Small ribosomal subunit protein bS6, from Candidatus Roizmanbacteria, is the target.

Target sequence: MNIYELVFITKDGDIALLKNTEKIISSFEGKVTSQEDLGMKQFAYKIKGLTQGSYHVWKIQLMQNKIKELKNKFNLEEQIIRYLLLKNED

The starting nanobody, numbered straight along the chain and serving as the first incumbent: QVQLVESGGGLVQPGGSLRLSCAASRSNSLIYKMGWYRQAPGKERESVASHDLFGGTNYADSVKGRFTISRDNAKNTVYLQMNSLKPEDTAVYYCTTGDLDLGEESWGQGTQVTVSS

Predicted structure:
């Protein structure tokens, strides 16, 4: 199990979407260890027609061999505007 | 694809200072995190410092109080001010970025820092 930082952007602070994101992570035997919501931030340019989005920074535990599957699932989530998964080295 | 250009490495005596810089070659508006890893001979790469888009910083315990990371968003450039350098700081230093538009991490070619008398 490695620790990752998941940064993702949604249109707003939709609680149902955040809970669904937790479910996706759990479905690959991952665990969300912290959740930080940075609120609405302006973009430097329009993304999917939006000028701003809600930024979320989570710490998650996940097996390295599940990363590709998790990314594939996130790529199908239309309500996740952008995401980035960074490996944390302790 | 983002290209990263590191500079500022070199040979310095213990107690000395160096300033590393890393510029992203293109303006990507969603470069979330910029930072530095280092790798000494025979050792694993380790995180040194990082600076996120919103001003958050993180430092390895071994460099806290001696190294300072800063970021110039207008230039898409990150700096690492390294003071009170020690022989154990000798390593190749790699600039890294986390890019939300690419959904991936990018790495520079590295710059050598050698701390020796």
């Amino acid at each position: 199990m490695n620790i990752y930082e998941l940064v993702f952007i949604t249109k707003d602070g939709d609680i149902a979407l955040l809970k669904n994101t937790e479910k996706i992570i759990s479905s690959f035997e991952g665990k969300v260890t912290s959740q930080e919501d940075l609120g609405m931030k302006q973009f430097a340019y329009k993304i999917k027609g939006l000028t701003q989005g809600s930024y979320h920074v989570w710490k998650i535990q996940l097996m390295q061999n599940k990363i590709k599957e998790l990314k594939n699932k996130f790529n199908l989530e239309e309500q996740i505007i952008r995401y980035l998964l960074l490996k944390n080295e302790d | 694809q983002v290209q990263l250009v590191e500079s500022g490495g070199g040979l310095v005596q213990p107690g000395g200072s160096l300033r590393l810089s890393c510029a992203a070659s293109r303006s990507n508006s969603l470069i979330y995190k910029m930072g530095w890893y280092r790798q000494a001979p025979g050792k694993e790469r380790e995180s040194v410092a990082s600076h996120d888009l919103f001003g958050g910083t993180n430092y390895a315990d071994s460099v806290k109080g001696r190294f300072t990371i800063s970021r110039d968003n207008a230039k898409n450039t990150v700096y690492l001010q390294m003071n009170s350098l020690k022989p154990e700081d000798t390593a190749v230093y790699y600039c890294t970025t986390g890019d939300l538009d690419l959904g991936e991490e990018s790495w520079g070619q590295g710059t050598q820092v050698t701390v020796s008398s």

Every structure and every effect on binding described here comes from a prediction model, so each is a presumably reasonable guess and not a measurement.

## Design 1: Tyr32 to Ser

The first swap replaces Tyr32, in CDR1, with Ser. Predicted binding is much weaker, and the incumbent stays. In the incumbent, Tyr32 hydrogen-bonds to the target's Glu5 and rests against Glu5, Val7 and Val57. With Ser32, the model no longer settles on a placement it trusts, so no new contacts can be read. A likely reason is size: serine keeps a hydroxyl but has no aromatic ring to cover the two valines.

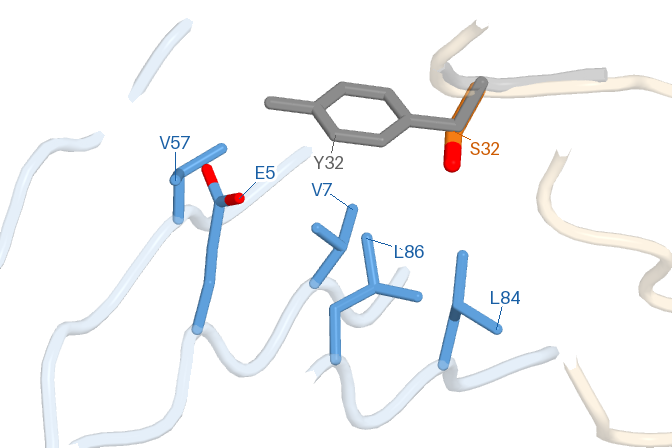
Tyr32 to Ser laid onto the earlier design's pose, with the old side chain in gray, the new one in orange and target residues Glu5, Val7, Val57, Leu84 and Leu86 in blue. Here and below, any dashes link polar atoms that lie close in one sampled model; the text goes by what most predictions agree on, which may be fewer bonds.

## Design 2: Ser29 to Gly with Leu100 to Pro

This design pairs Ser29 to Gly in CDR1 with Leu100 to Pro in CDR3. The pair is predicted to weaken binding severely, so the incumbent is kept. Ser29 only grazes the target's Ala44 and Tyr45, while Leu100 lies against Val7, Arg82, Tyr83 and Leu84. Neither new residue has a reliable placement. Proline, with its rigid ring, probably cannot replace leucine's flexible greasy side chain here, though the pair leaves the blame unassigned.

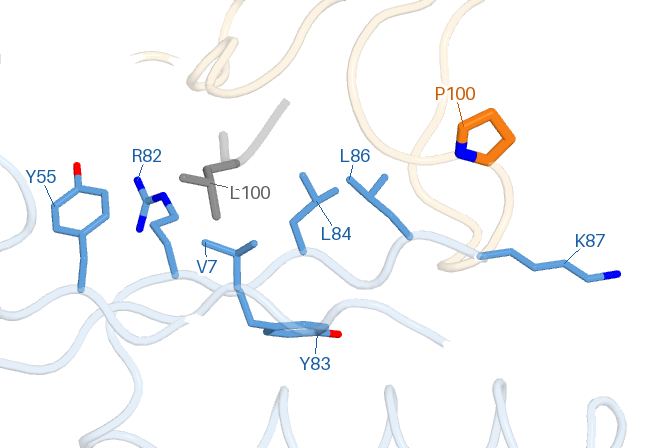
Leu100 to Pro laid onto the earlier design's pose, near target residues Val7, Tyr55, Arg82, Tyr83, Leu84, Leu86 and Lys87.

## Design 3: Ser29 to Trp with Tyr32 to Pro

Two CDR1 swaps come together: Ser29 to Trp and Tyr32 to Pro. The result is expected to be a much weaker binder, and the incumbent remains. Ser29 has only slight contact with Ala44 and Tyr45, but Tyr32 brings the hydrogen bond to Glu5 and the packing on Glu5, Val7 and Val57. The model gives no dependable position for either replacement. Proline has neither a hydroxyl nor an aromatic ring, which may explain part of the loss; the bulky Trp29 may add to it.

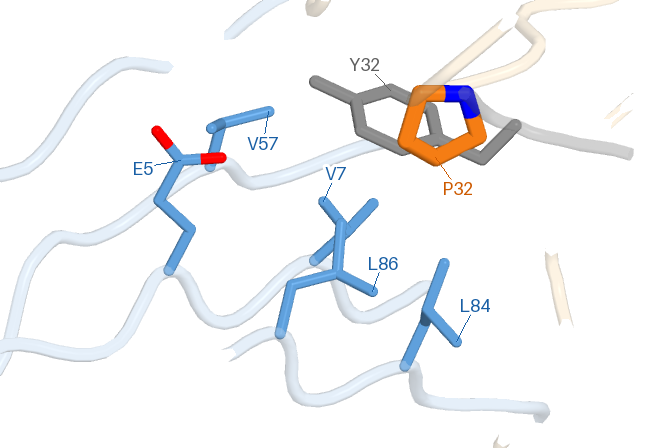
Tyr32 to Pro, with target residues Glu5, Val7, Val57, Leu84 and Leu86.

## Design 4: Glu104 to Val with Glu105 to Tyr

Here neighboring CDR3 residues change, Glu104 to Val and Glu105 to Tyr. Predicted binding is far weaker, and the incumbent holds. Glu104 makes only glancing contact with the target's Leu84, and Glu105 packs against Leu86. Neither replacement is placed with confidence. The pair removes two negative charges, which may matter, but these modest contacts do not explain so large a drop.

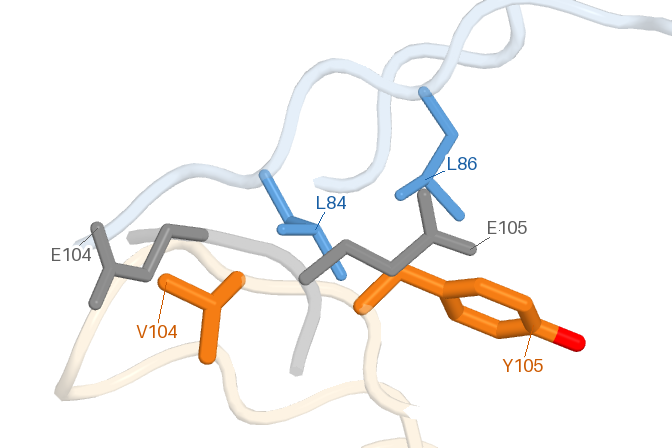
Glu104 to Val and Glu105 to Tyr, with target residues Leu84 and Leu86.

## Design 5: Phe54 to Glu with Leu100 to Met

This design joins Phe54 to Glu in CDR2 with Leu100 to Met in CDR3. Together they are predicted to impair binding, and the incumbent is unchanged. Phe54 packs on Leu38, Lys41 and Tyr55. Glu54 still touches Leu38 and forms a salt bridge with Lys41, but its contact with Tyr55 is gone. Met100 keeps leucine's contacts and adds Ile9, while the binder's Leu53 now packs on Lys41. One reading is that a charged side chain suits this partly greasy patch less well than an aromatic one, salt bridge or not. The effect of Met100 alone remains unknown.

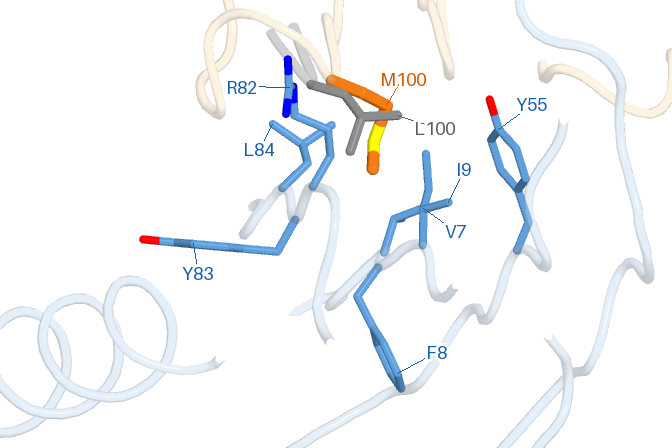
Leu100 to Met, with target residues Val7, Phe8, Ile9, Tyr55, Arg82, Tyr83 and Leu84.

## Design 6: Leu30 to Ser with Leu100 to Phe

Leu30 in CDR1 becomes Ser, and Leu100 in CDR3 becomes Phe. The design is expected to be a weaker binder than the incumbent, which stays. Leu30 packs on the target's Ile47; Ser30 merely brushes Tyr45 and Arg82. Phe100, by contrast, keeps all of leucine's contacts and adds Ile9 and Tyr55. Elsewhere, Tyr32 loses its hydrogen bond to Glu5 and Asp101 loses its own to Tyr45. Small, polar serine is a plausible weak point, but the two swaps are not separated.

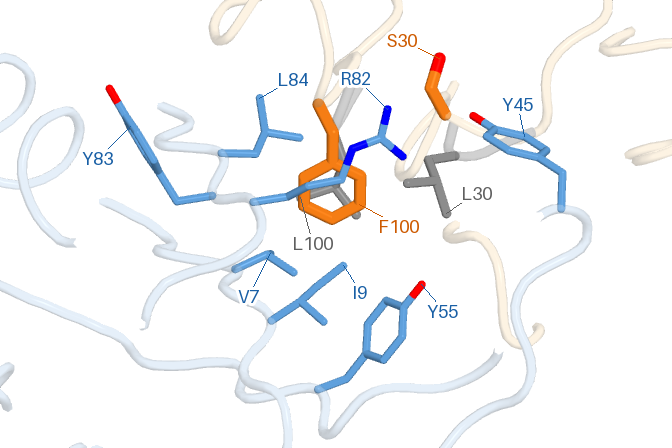
Leu30 to Ser and Leu100 to Phe, with target residues Val7, Ile9, Tyr45, Tyr55, Arg82, Tyr83 and Leu84.

## Design 7: Ser29 to Phe with Asp99 to Val

The swaps are Ser29 to Phe in CDR1 and Asp99 to Val in CDR3. Predicted binding is weaker, and the incumbent carries on. Both original residues are peripheral: Ser29 skims Ala44 and Tyr45, and Asp99 skims Leu84. Neither replacement gets a trustworthy position. Both swaps trade polar for greasy side chains, but the contacts do not show why that should hurt.

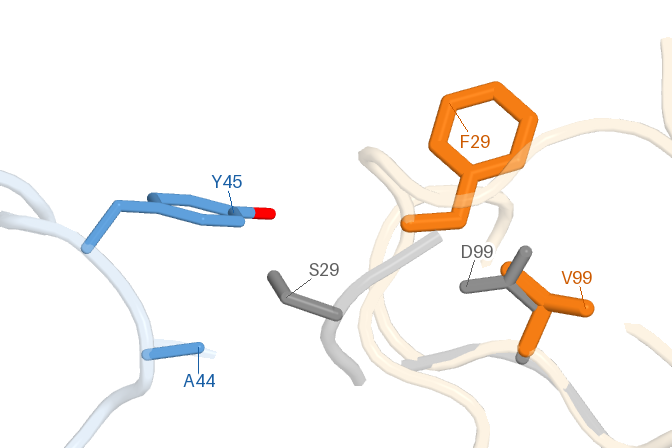
Ser29 to Phe and Asp99 to Val laid onto the earlier design's pose, with target residues Ala44 and Tyr45.

## Design 8: Leu100 to Trp

Leu100, in CDR3, is swapped for Trp. This is predicted to weaken binding greatly, leaving the incumbent in place. Leu100 sits against Val7, Arg82, Tyr83 and Leu84, and the model finds no convincing placement once tryptophan takes over. The likeliest reason is bulk: this double-ringed side chain is much larger than leucine and may not fit where leucine does.

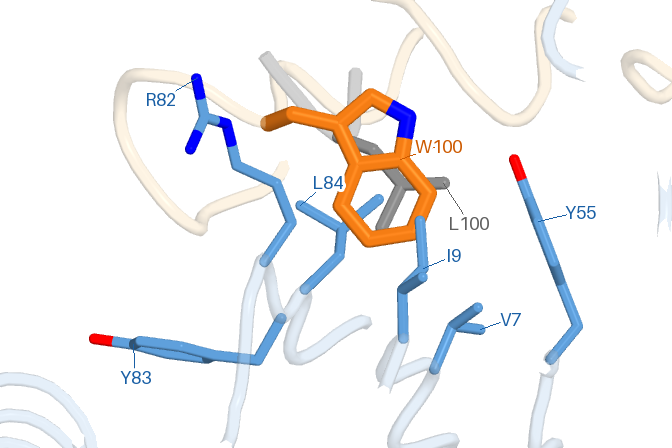
Leu100 to Trp, with target residues Val7, Ile9, Tyr55, Arg82, Tyr83 and Leu84.

## Design 9: Ser29 to Asn with Glu104 to Tyr

Ser29 in CDR1 becomes Asn, and Glu104 in CDR3 becomes Tyr. The pair is expected to bind far more weakly, so the incumbent is retained. The originals have only light contact with the target, Ser29 with Ala44 and Tyr45, and Glu104 with Leu84. Both new side chains lack a confident placement. Tyr104 brings bulk and removes a negative charge, either of which could matter, but the contacts cannot say which swap does the harm.

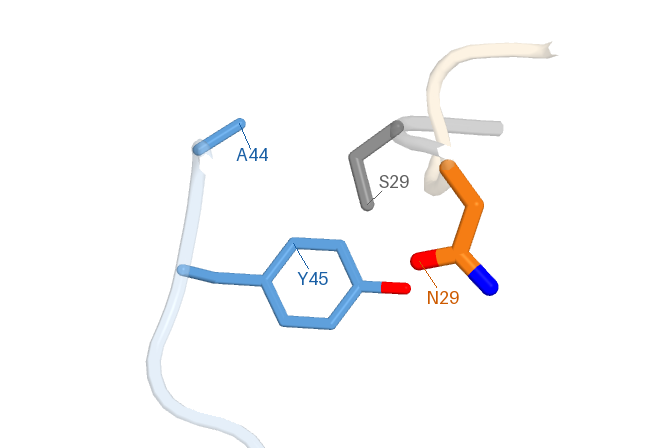
Ser29 to Asn laid onto the earlier design's pose, with target residues Ala44 and Tyr45.

## Design 10: Asp99 to Gly

A single CDR3 swap turns Asp99 into Gly. Predicted binding is much weaker, and the incumbent stands. Asp99 has just a slight contact with Leu84, yet without it the model loses its confident placement. Glycine removes both the side chain and its negative charge. That may disturb the loop, but the contacts themselves do not account for the size of the effect.

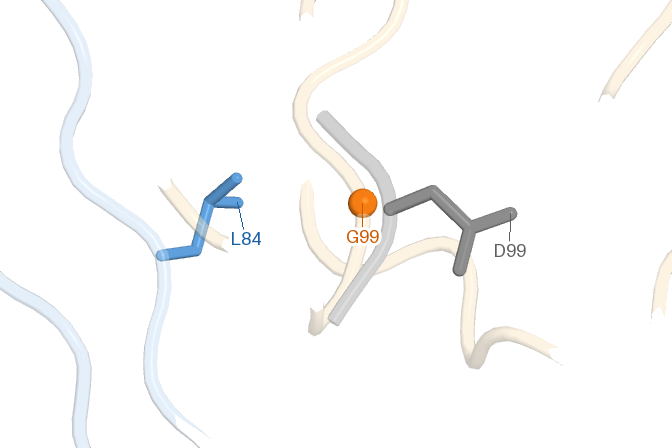
Asp99 to Gly laid onto the earlier design's pose, with target residue Leu84.

## Design 11: Ser29 to Phe

Ser29 to Phe, seen earlier in a pair, is now tested alone. It is predicted to impair binding by itself, and the incumbent does not change. Serine's light touches on Ala44 and Tyr45 give way to an equally light one on Ile47. The large aromatic ring seems to find no real surface to cover, so its added bulk appears to bring no benefit.

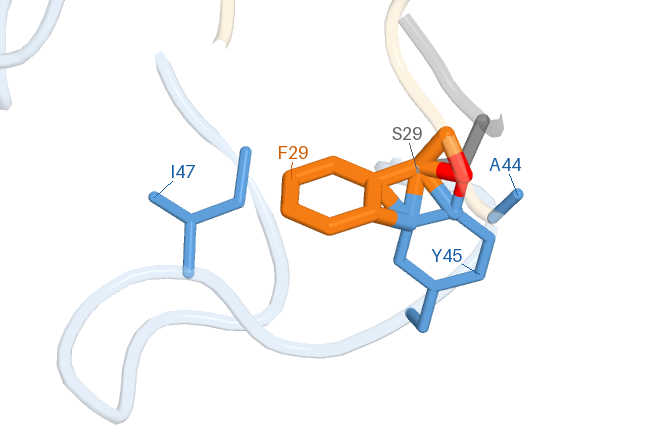
Ser29 to Phe, with target residues Ala44, Tyr45 and Ile47.

## Design 12: Leu53 to Met with Asp101 to Thr

This design combines Leu53 to Met in CDR2 with Asp101 to Thr in CDR3. Predicted binding is stronger, and the design becomes the new incumbent. Leu53 has no steady contact with the target, whereas Met53 packs on Tyr55. Asp101 gives up a hydrogen bond to Tyr45 and a salt bridge with Arg82, and Thr101 only grazes Arg82. Tyr32 also gains packing on Leu86, while Leu30 loses its packing on Ile47. Methionine's longer, flexible side chain may help by reaching Tyr55. The contacts do not show why losing the salt bridge is tolerated, and the swaps' separate effects are unknown.

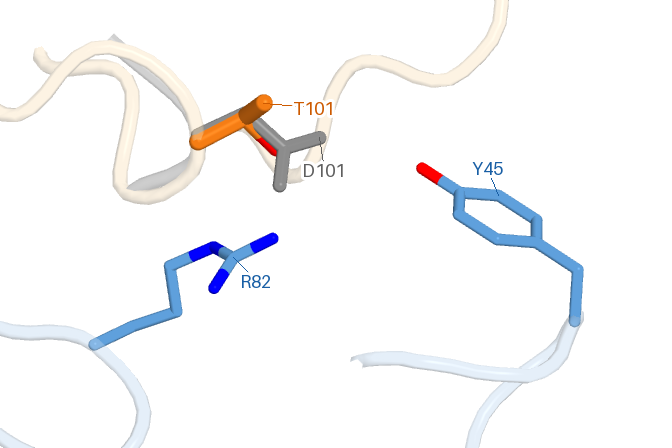
Asp101 to Thr, with target residues Tyr45 and Arg82.

## Design 13: Ser29 to Asp with Tyr32 to Asp

Working from the new incumbent, two CDR1 residues, Ser29 and Tyr32, both become Asp. The design is expected to be a far weaker binder, and the incumbent remains. Ser29 now makes a hydrogen bond to Tyr45 through its backbone, while Tyr32 hydrogen-bonds to Glu5 and packs on Glu5, Val7, Leu84 and Leu86. Neither aspartate is placed reliably. At position 32, a negative charge would probably be repelled by the target's Glu5, besides lacking the ring.

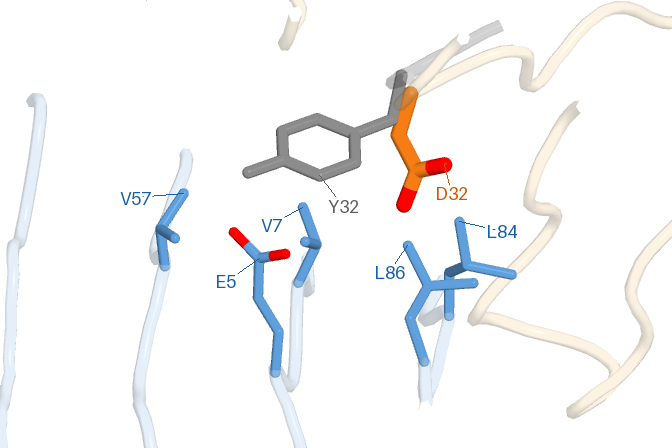
Tyr32 to Asp laid onto the earlier design's pose, with target residues Glu5, Val7, Val57, Leu84 and Leu86.

## Design 14: Met53 to Leu with Gly103 to Phe

Met53 in CDR2 returns to Leu, and Gly103 in CDR3 becomes Phe. Together they are predicted to weaken binding drastically, so the incumbent is kept. Met53 packs on Tyr55, and Gly103 lightly touches Tyr83 and Leu84. Neither new residue has a confident position. Leucine was already present at 53 in the starting design, so the bulk of Phe103 is the likelier problem, though this pair cannot prove it.

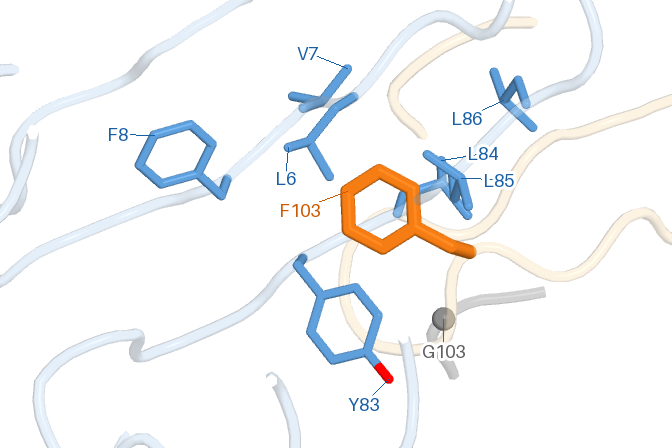
Gly103 to Phe laid onto the earlier design's pose, with target residues Leu6, Val7, Phe8, Tyr83, Leu84, Leu85 and Leu86.

## Design 15: Leu30 to Asn

Leu30, in CDR1, is swapped for Asn. Predicted binding is much weaker, and the incumbent is unchanged. Leu30 makes light contact with Ile9, Tyr45, Ile47 and Tyr55, and Asn30 has no dependable placement. Polarity offers a reasonable explanation: asparagine is close to leucine in size but poorly suited to greasy neighbors.

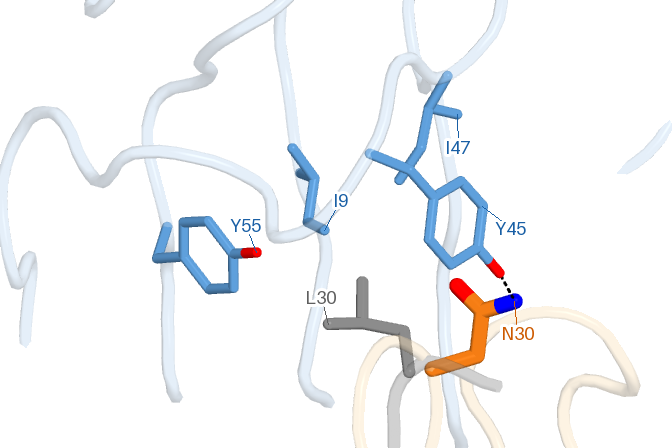
Leu30 to Asn, with target residues Ile9, Tyr45, Ile47 and Tyr55.

## Design 16: Asn58 to Arg with Gly98 to Ala

Asn58 in CDR2 becomes Arg, and Gly98 in CDR3 becomes Ala. The pair is predicted to improve binding and is carried forward as the incumbent. Asn58 has no steady contact, but the side chain of Arg58 hydrogen-bonds to the backbone of the target's Glu89 and packs on that residue. Ala98 turns glycine's faint touches on Leu84 and Leu86 into packing on Leu86, while Lys33 loses its own packing there. Arginine's length and positive charge plausibly suit the acidic end of the target, and alanine adds a small greasy surface. How much each contributes is not resolved.

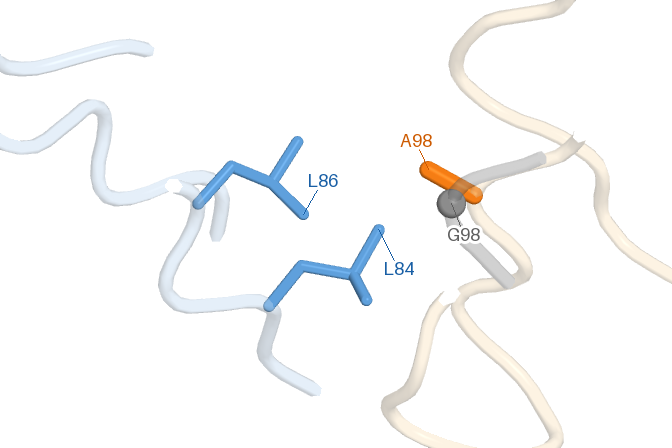
Gly98 to Ala, with target residues Leu84 and Leu86.

## Design 17: Leu100 to Phe

Leu100 to Phe returns, this time alone and on the current incumbent. Predicted binding is stronger, and this design takes over as the incumbent. Phe100 keeps the contacts with Val7, Arg82, Tyr83 and Leu84 and adds Ile9 and Tyr55, as it did beside Ser30. Its larger aromatic surface probably covers more of this greasy patch. The earlier setback may therefore owe more to Ser30, although the rest of the binder has changed too.

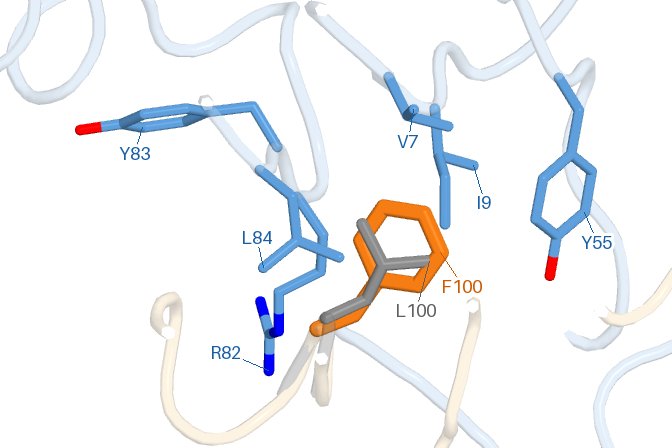
Leu100 to Phe, with target residues Val7, Ile9, Tyr55, Arg82, Tyr83 and Leu84.

## Design 18: Leu30 to Gly

Leu30, in CDR1, is swapped for Gly. The design is expected to be a much weaker binder, and the incumbent stays. Leu30 now packs on the target's Phe43; Gly30 has no steady contact at all. Ser29 gains packing on Tyr45, but Asn28 loses both its packing there and its backbone hydrogen bond to the same residue. Removing the whole greasy side chain is the simplest explanation.

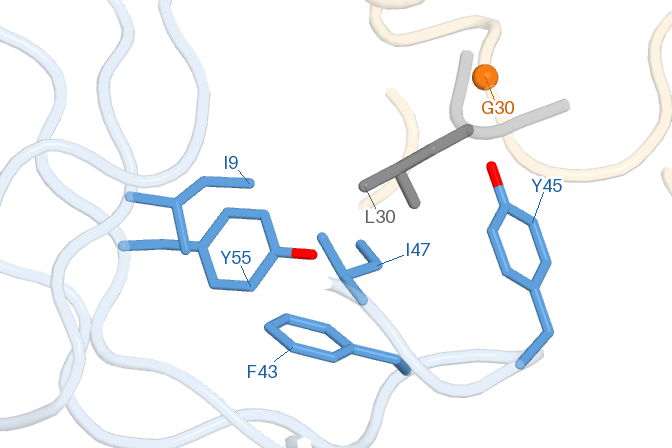
Leu30 to Gly, with target residues Ile9, Phe43, Tyr45, Ile47 and Tyr55.

## The overall best

The best design is the one reached with Leu100 to Phe. It carries five swaps from the start: Leu53 to Met, Asn58 to Arg, Gly98 to Ala, Leu100 to Phe and Asp101 to Thr. It is predicted to bind far more strongly than the starting nanobody.

Final sequence: QVQLVESGGGLVQPGGSLRLSCAASRSNSLIYKMGWYRQAPGKERESVASHDMFGGTRYADSVKGRFTISRDNAKNTVYLQMNSLKPEDTAVYYCTTADFTLGEESWGQGTQVTVSS

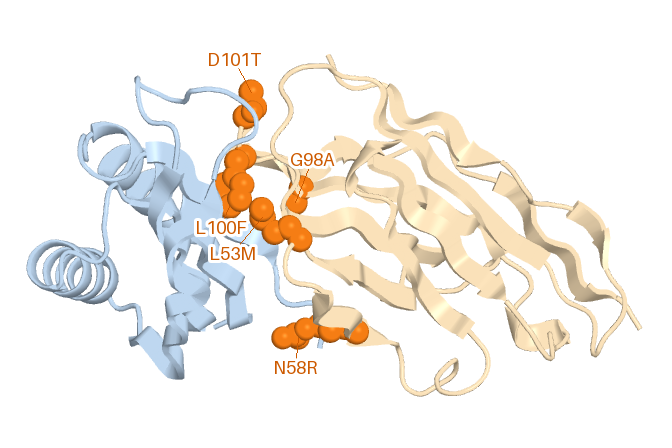
The whole final complex, with the target in pale blue, the binder in pale orange and the side chains that differ from the start as orange spheres.

## What this target wants from a binder

The predictions favor an aromatic residue at the center of CDR3. Phe100 spans Val7, Ile9, Tyr55, Arg82, Tyr83 and Leu84; tryptophan appears too large, and proline fares badly in a pair. Beside it, Ala98 packs on Leu84 and Leu86.

In CDR1, Tyr32 is worth keeping for its ring and its hydrogen bond to Glu5: serine alone, and proline or aspartate in pairs, all come out much weaker. Position 30 calls for a greasy side chain, since asparagine and glycine each fail alone and serine does in a pair. Lys33 adds positive charge facing Glu5 and Glu89.

In CDR2, Phe54 covers Leu38 and Tyr55, and glutamate there belongs to a weaker pair. Met53 packs on Lys41 and Tyr55, while Arg58 forms a salt bridge with Asp90. Both arrive in favorable pairs, so their individual value is likely but unproven. The same doubt applies to Ala98 and to Thr101, which hydrogen-bonds to Tyr45 in the final model.

It seems wise to avoid negative charge near Glu5 and to leave lightly touching positions alone. Ser29 to Phe and Asp99 to Gly each weaken predicted binding by themselves, and the pairs that alter Glu104 or Gly103 do too. A residue with few contacts can still matter, even when the model does not show why.